Designing a minibinder against a GIY-YIG nuclease superfamily protein

The target was a GIY-YIG nuclease superfamily protein from Hyphomicrobiales.

Target sequence: MDGAYVYILKCADGSYYAGTARDGLQRRVDEHNAGSFGGYTALRRPVALVFSQWFERVTDAIAAERQIKGWSRAKRKL

Starting binder: MKKVYKKIKELLKDVKAMLEENDIDAIEKLIKRGKKIRDEIEDPMFVILIVGLIKRLKGLQKGDSKEKKNYAEMISGFVDFIMDAIEAAEQ

Predicted structure:
Amino acid sequence: MDGAYVYILKCADGSYYAGTARDGLQRRVDEHNAGSFGGYTALRRPVALVFSQWFERVTDAIAAERQIKGWSRAKRKL
Amino acid sequence: MKKVYKKIKELLKDVKAMLEENDIDAIEKLIKRGKKIRDEIEDPMFVILIVGLIKRLKGLQKGDSKEKKNYAEMISGFVDFIMDAIEAAEQ
Repeated sequence: MDGAYVYILKCADGSYYAGTARDGLQRRVDEHNAGSFGGYTALRRPVALVFSQWFERVTDAIAAERQIKGWSRAKRKL
Repeated sequence: MKKVYKKIKELLKDVKAMLEENDIDAIEKLIKRGKKIRDEIEDPMFVILIVGLIKRLKGLQKGDSKEKKNYAEMISGFVDFIMDAIEAAEQ
């Protein structure tokens, strides 16, 4: 299947992270909390899953992720 | 500003108040309000977010004590995210 989850994590500093995962959503959250992705979430652990949605087409998931990131970015100091 | 954004914000504030007051009896009415608001939303992504909120409220309503605590924490963070998304969309 060519689908994917879009998910949103709330980080320890109150900011949000959006990502996609083809499967294993809980494993993906665990990897963020282990620091395996480095970067944004590793520096703001622990993170908590607050939303996920399966999209049957990965292109729809990517579009949704971009819209969510746009909203999250407006919340960041930018 | 779209009238639906005001309705979403009011719903989100009432959900947050329900969580803070542990007013579980209010959940069914909040779900019904959420469904009415969902039908007024034109932006597909906000439909997805509101449907997601409704699903989590149903989980809070029907879960055991451990599940209820988990849903309450998730809903609190999700409500804050949706509020931020509306504020961004209003710009």

All structures and binding effects described here were computed, and none was measured.

The first design combined D43Q and F78L and outperformed the starting binder in silico, becoming the incumbent. Binder Asp43 had hydrogen-bonded to target Gln67, whereas glutamine only grazed Gln67 and Trp71. Leu78 lay against target Phe51 as phenylalanine had, suggesting that an aliphatic side chain could serve there. Binder Arg56 also gained a hydrogen bond to the target's Ser52 backbone.

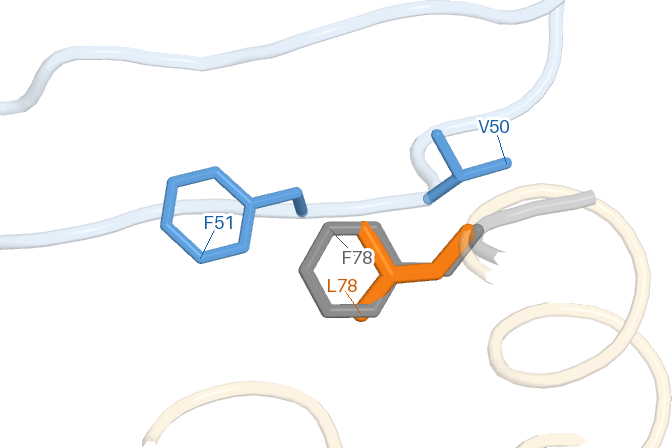
F78L beside target Val50 and Phe51, with the old side chain gray, the new one orange and target residues blue. The close-ups each come from a single predicted structure, whose polar contacts are dashed; only those that persist from model to model count as bonds in the text.

With M45V and A89Q, predicted affinity was lower. Binder Met45 had reached target Ala64, Gln67, Ile68 and Trp71, but the shorter valine kept only Gln67 and Trp71. Gln89 added little, and binder Arg56 left target Phe51. Thinner packing may explain why the incumbent stood.

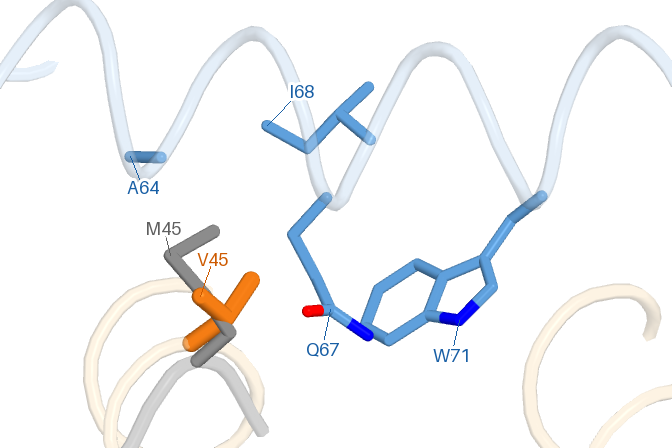
M45V with target Ala64, Gln67, Ile68 and Trp71.

The pair K6R and A88V scored above the incumbent and replaced it. Binder position 6 made no lasting contact either way. Ala88 had touched only target Trp71, while valine also reached Ala74 and Lys75, so its extra methyl groups were the likelier source of the gain.

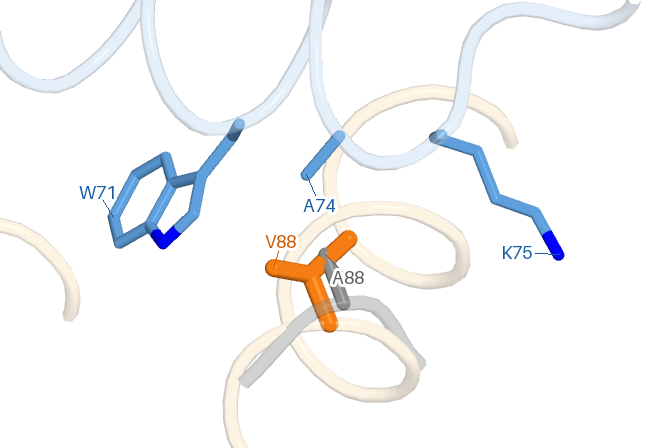
A88V with target Trp71, Ala74 and Lys75.

A design carrying M45I, F46L, M74F and A85I underperformed badly in silico and had no reliable binding mode. Binder Met45, Phe46 and Ala85 had all touched target Trp71, and Met74 had touched target Val50. Reshaping so much around one tryptophan may have spoiled the fit.

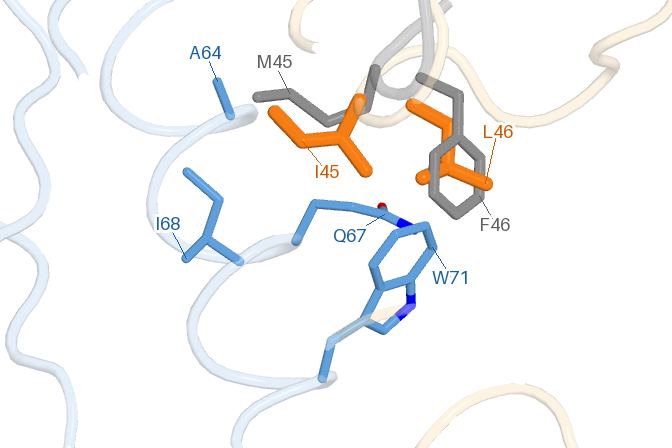
M45I and F46L near target Ala64, Gln67, Ile68 and Trp71.

Together, F46Y, R56Q and L78I were expected to reduce affinity sharply, and the binder could not be placed with confidence. Its Phe46 had met target Trp71, and its Arg56 and Leu78 had met target Phe51. Even modest changes in polarity and branching could have disturbed both aromatic contacts.

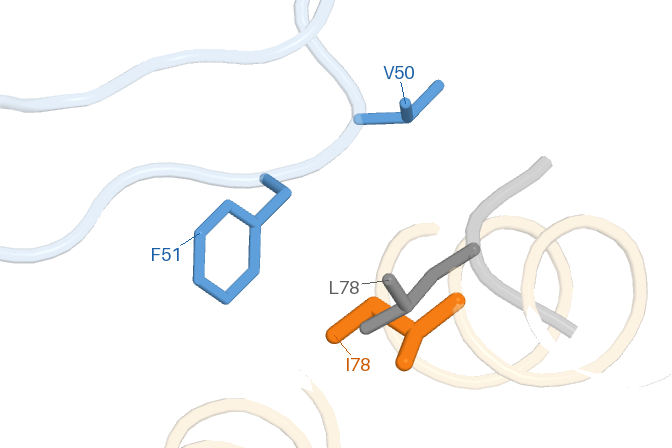
L78I beside target Val50 and Phe51.

Next came F81H, E87R and V88F, which scored far below the incumbent and left the complex uncertain. Binder Phe81 had nestled among target Ile8, Tyr16, Ile68 and Trp71, a largely nonpolar site that would seem to suit histidine poorly. Arginine also reversed the charge of Glu87, which had paired with target Lys75, and phenylalanine added bulk at Val88.

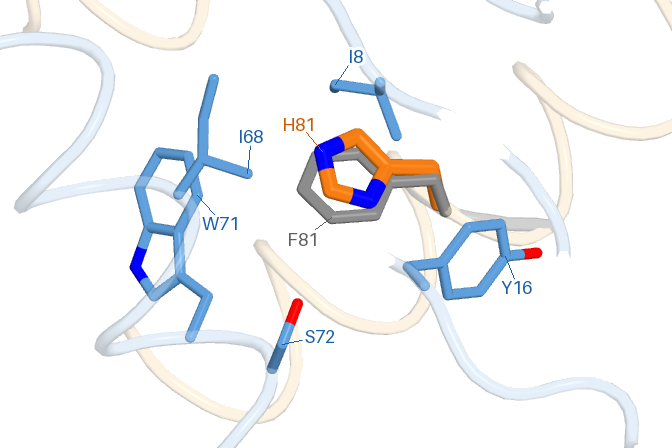
F81H, laid onto the earlier design's pose, among target Ile8, Tyr16, Ile68 and Trp71.

Predicted affinity was lower with R56K and D84S. Binder Arg56 had rested against target Phe51, but lysine only brushed Val50, Phe51 and Ser52. Ser84 still touched target Lys75, though without aspartate's complementary charge. Either change could have accounted for the decline.

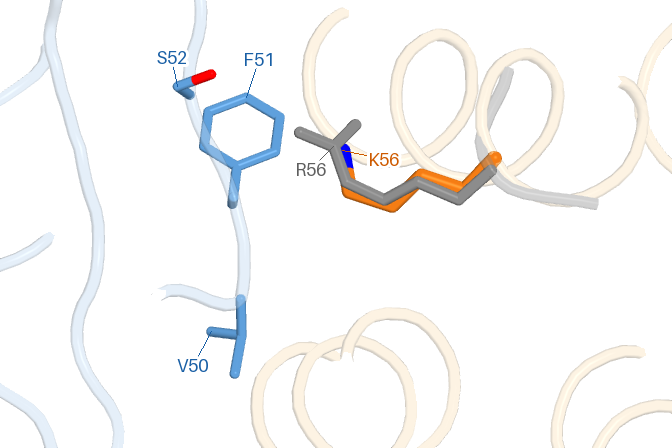
R56K with target Val50, Phe51 and Ser52.

The swaps M74I, L78I and A85W underperformed by a wide margin in silico, giving no trustworthy complex. Binder Met74 and Leu78 had covered target Val50 and Phe51, and both became β-branched residues, which helices accommodate less readily. Tryptophan may also have been too large for the space Ala85 occupied against target Trp71.

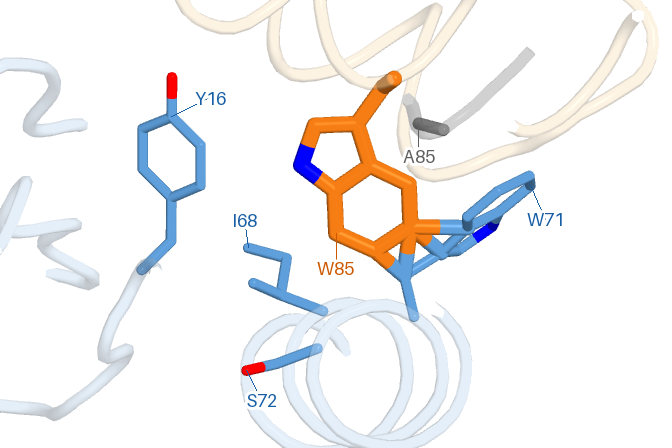
A85W near target Tyr16, Ile68, Trp71 and Ser72.

Combining G77A, L78Q, D80L and D84N was expected to reduce affinity greatly, and no dependable model emerged. The swaps removed the charges facing target Lys10 and Lys75, including binder Asp80's salt bridge to Lys10. They also put a polar group beside target Phe51 and a methyl on Gly77, whose backbone had hydrogen-bonded to target Tyr16. No single cause could be separated.

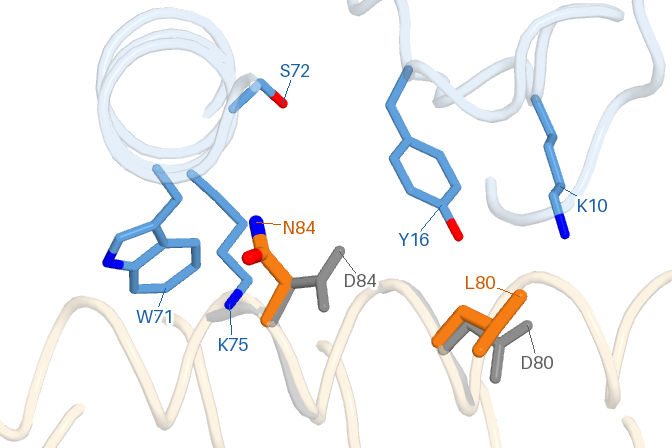
D84N and D80L, laid onto the earlier design's pose, near target Lys10, Tyr16 and Lys75.

A design with M1S, M45V and A89Q outperformed the incumbent in silico and took its place. This time binder Val45 kept methionine's partners, target Ala64, Gln67, Ile68 and Trp71, and Gln89 settled against Trp71. Binder Leu49 lost its contact with Trp71, and Phe81 its backbone hydrogen bond to target Tyr16. Ser1 stayed off the interface. M45V and A89Q had scored lower earlier, so context evidently mattered, perhaps through the neighboring Val88.

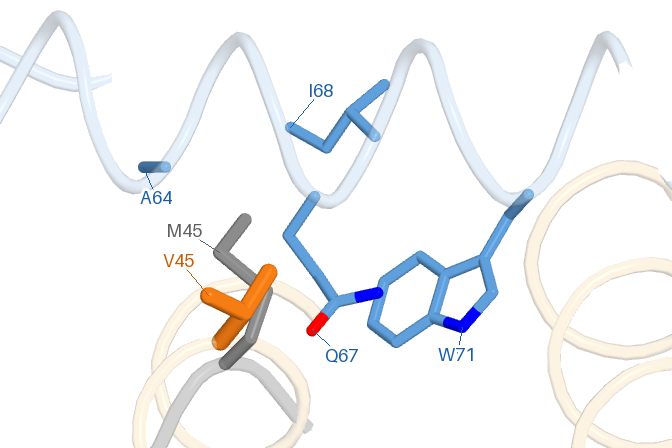
M45V against target Ala64, Gln67, Ile68 and Trp71.

Predicted affinity was much lower with L49K and E87L, and the binder's placement was unresolved. Its Leu49 had lain against target Phe51, where a charged lysine would probably be costly to bury. Leucine at position 87 could not preserve glutamate's salt bridge to target Lys75.

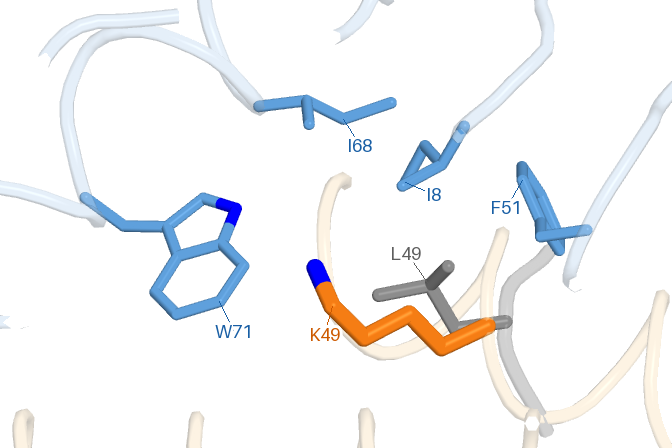
L49K near target Ile8, Phe51, Ile68 and Trp71.

The pair M74F and L78V scored far below the incumbent. Binder Phe74 touched target Leu49 as well as Val50, and Val78 kept target Phe51 while adding a backbone hydrogen bond to Val50. Other hydrogen bonds appeared too, but binder Ile48 traded target Gln53 and Phe55 for Ala64, which binder Val45 lost. The new contacts apparently did not compensate for this shifted fit.

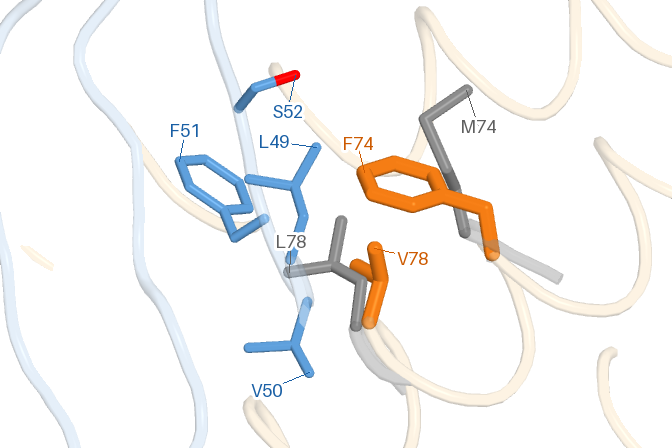
M74F and L78V near target Leu49, Val50, Phe51 and Ser52, with the old binder laid onto the new pose.

With I48Q and L78F, the binder underperformed severely in silico and adopted no convincing position. Its Ile48 had contacted target Phe51, Gln53 and Phe55, and Leu78 had shared Phe51. Phenylalanine at 78 had been tolerated in the starting binder, so suspicion fell more on the polar glutamine among aromatic rings.

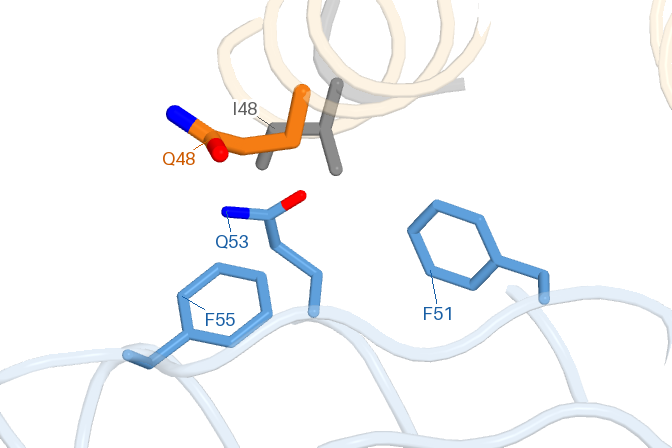
I48Q with target Phe51, Gln53 and Phe55.

The swaps F46V, R56N, G77L and E87W were expected to reduce affinity steeply, with no credible complex. They shortened the binder side chains touching target Trp71 and Phe51 and removed a charge partner of target Lys75. Leucine may also have crowded the close approach of binder Gly77 to target Tyr16.

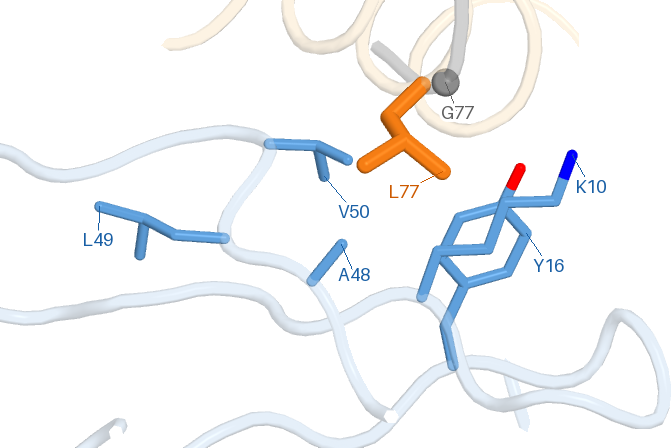
G77L, laid onto the earlier design's pose, near target Lys10, Tyr16 and Val50.

A design bearing F81W and D84E scored far below the incumbent, and its binding mode was indeterminate. Both swaps kept chemical character but added size. Tryptophan may have overfilled binder Phe81's site among target Ile8, Tyr16, Ile68 and Trp71, while glutamate may have altered Asp84's salt bridge to target Lys75.

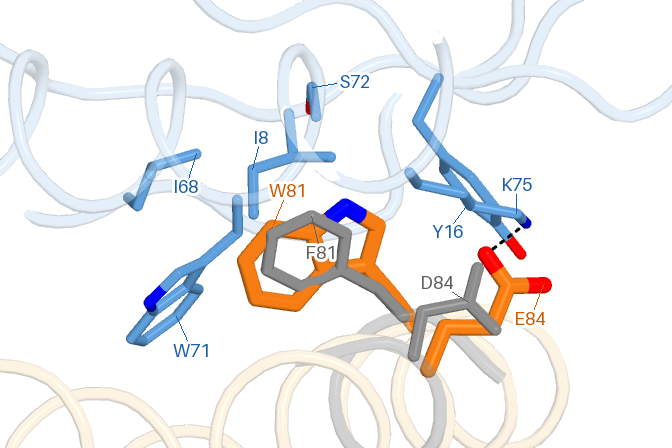
F81W and D84E near target Ile8, Tyr16, Ile68, Trp71 and Lys75.

With V15T, K55R, R56H and M74K, predicted affinity was higher, and the design became the incumbent. Binder Lys55 had only skimmed target Gln53, whereas arginine hydrogen-bonded to the Ser52 backbone. His56 exchanged arginine's contact with target Phe51 for a hydrogen bond to the Val50 backbone. Lys74 touched target Leu49 as well as Val50, and Thr15 stayed away from the target. Satisfying backbone groups along the target strand plausibly helped, though no swap was tested alone.

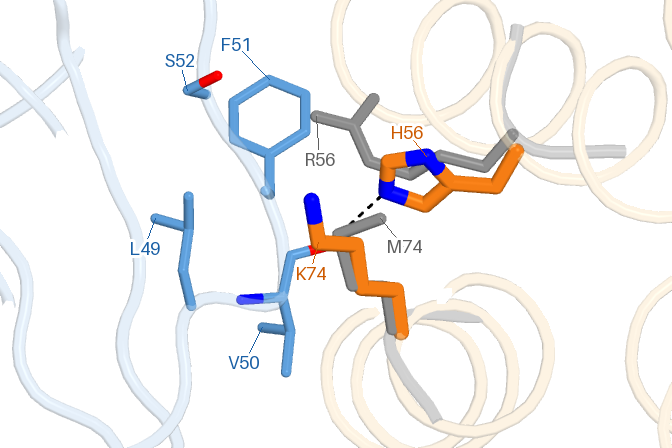
R56H and M74K with target Leu49, Val50, Phe51 and Ser52.

This design was the best overall, scoring far above the start with a confidently predicted interface. It carried M1S, K6R, V15T, D43Q, M45V, K55R, R56H, M74K, F78L, A88V and A89Q.

Final binder: SKKVYRKIKELLKDTKAMLEENDIDAIEKLIKRGKKIRDEIEQPVFVILIVGLIRHLKGLQKGDSKEKKNYAEKISGLVDFIMDAIEVQEQ

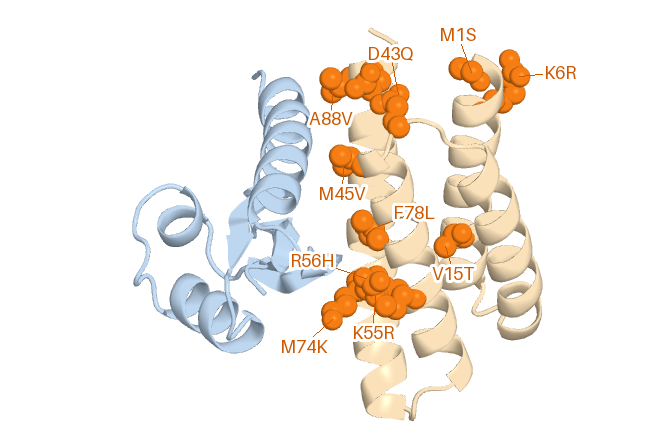
The final complex, with the target pale blue, the binder pale orange and side chains that differ from the start as orange spheres.

Overall, the predictions favored closely fitting nonpolar side chains around target Trp71 and Phe51. Binder Val45, Phe46, Ala85 and Val88 surrounded Trp71, joined by Gln89, while Phe81 filled the site it formed with target Ile8, Tyr16 and Ile68. Binder Ile48, Leu49 and Leu78 covered Phe51. Around this core, the preferred design offered acidic residues at 80, 84 and 87 to target Lys10 and Lys75, hydrogen-bonding side chains at 55 and 56 to the strand backbone, a long flexible chain at 74, and glycine at 77 beside target Tyr16.

The predictions disfavored designs with polar residues at binder positions 48, 49 or 81, extra bulk at 77, 81 or 85, β-branching at 78, or loss of the acidic groups. Because these swaps always came in combination, each warning remains an inference.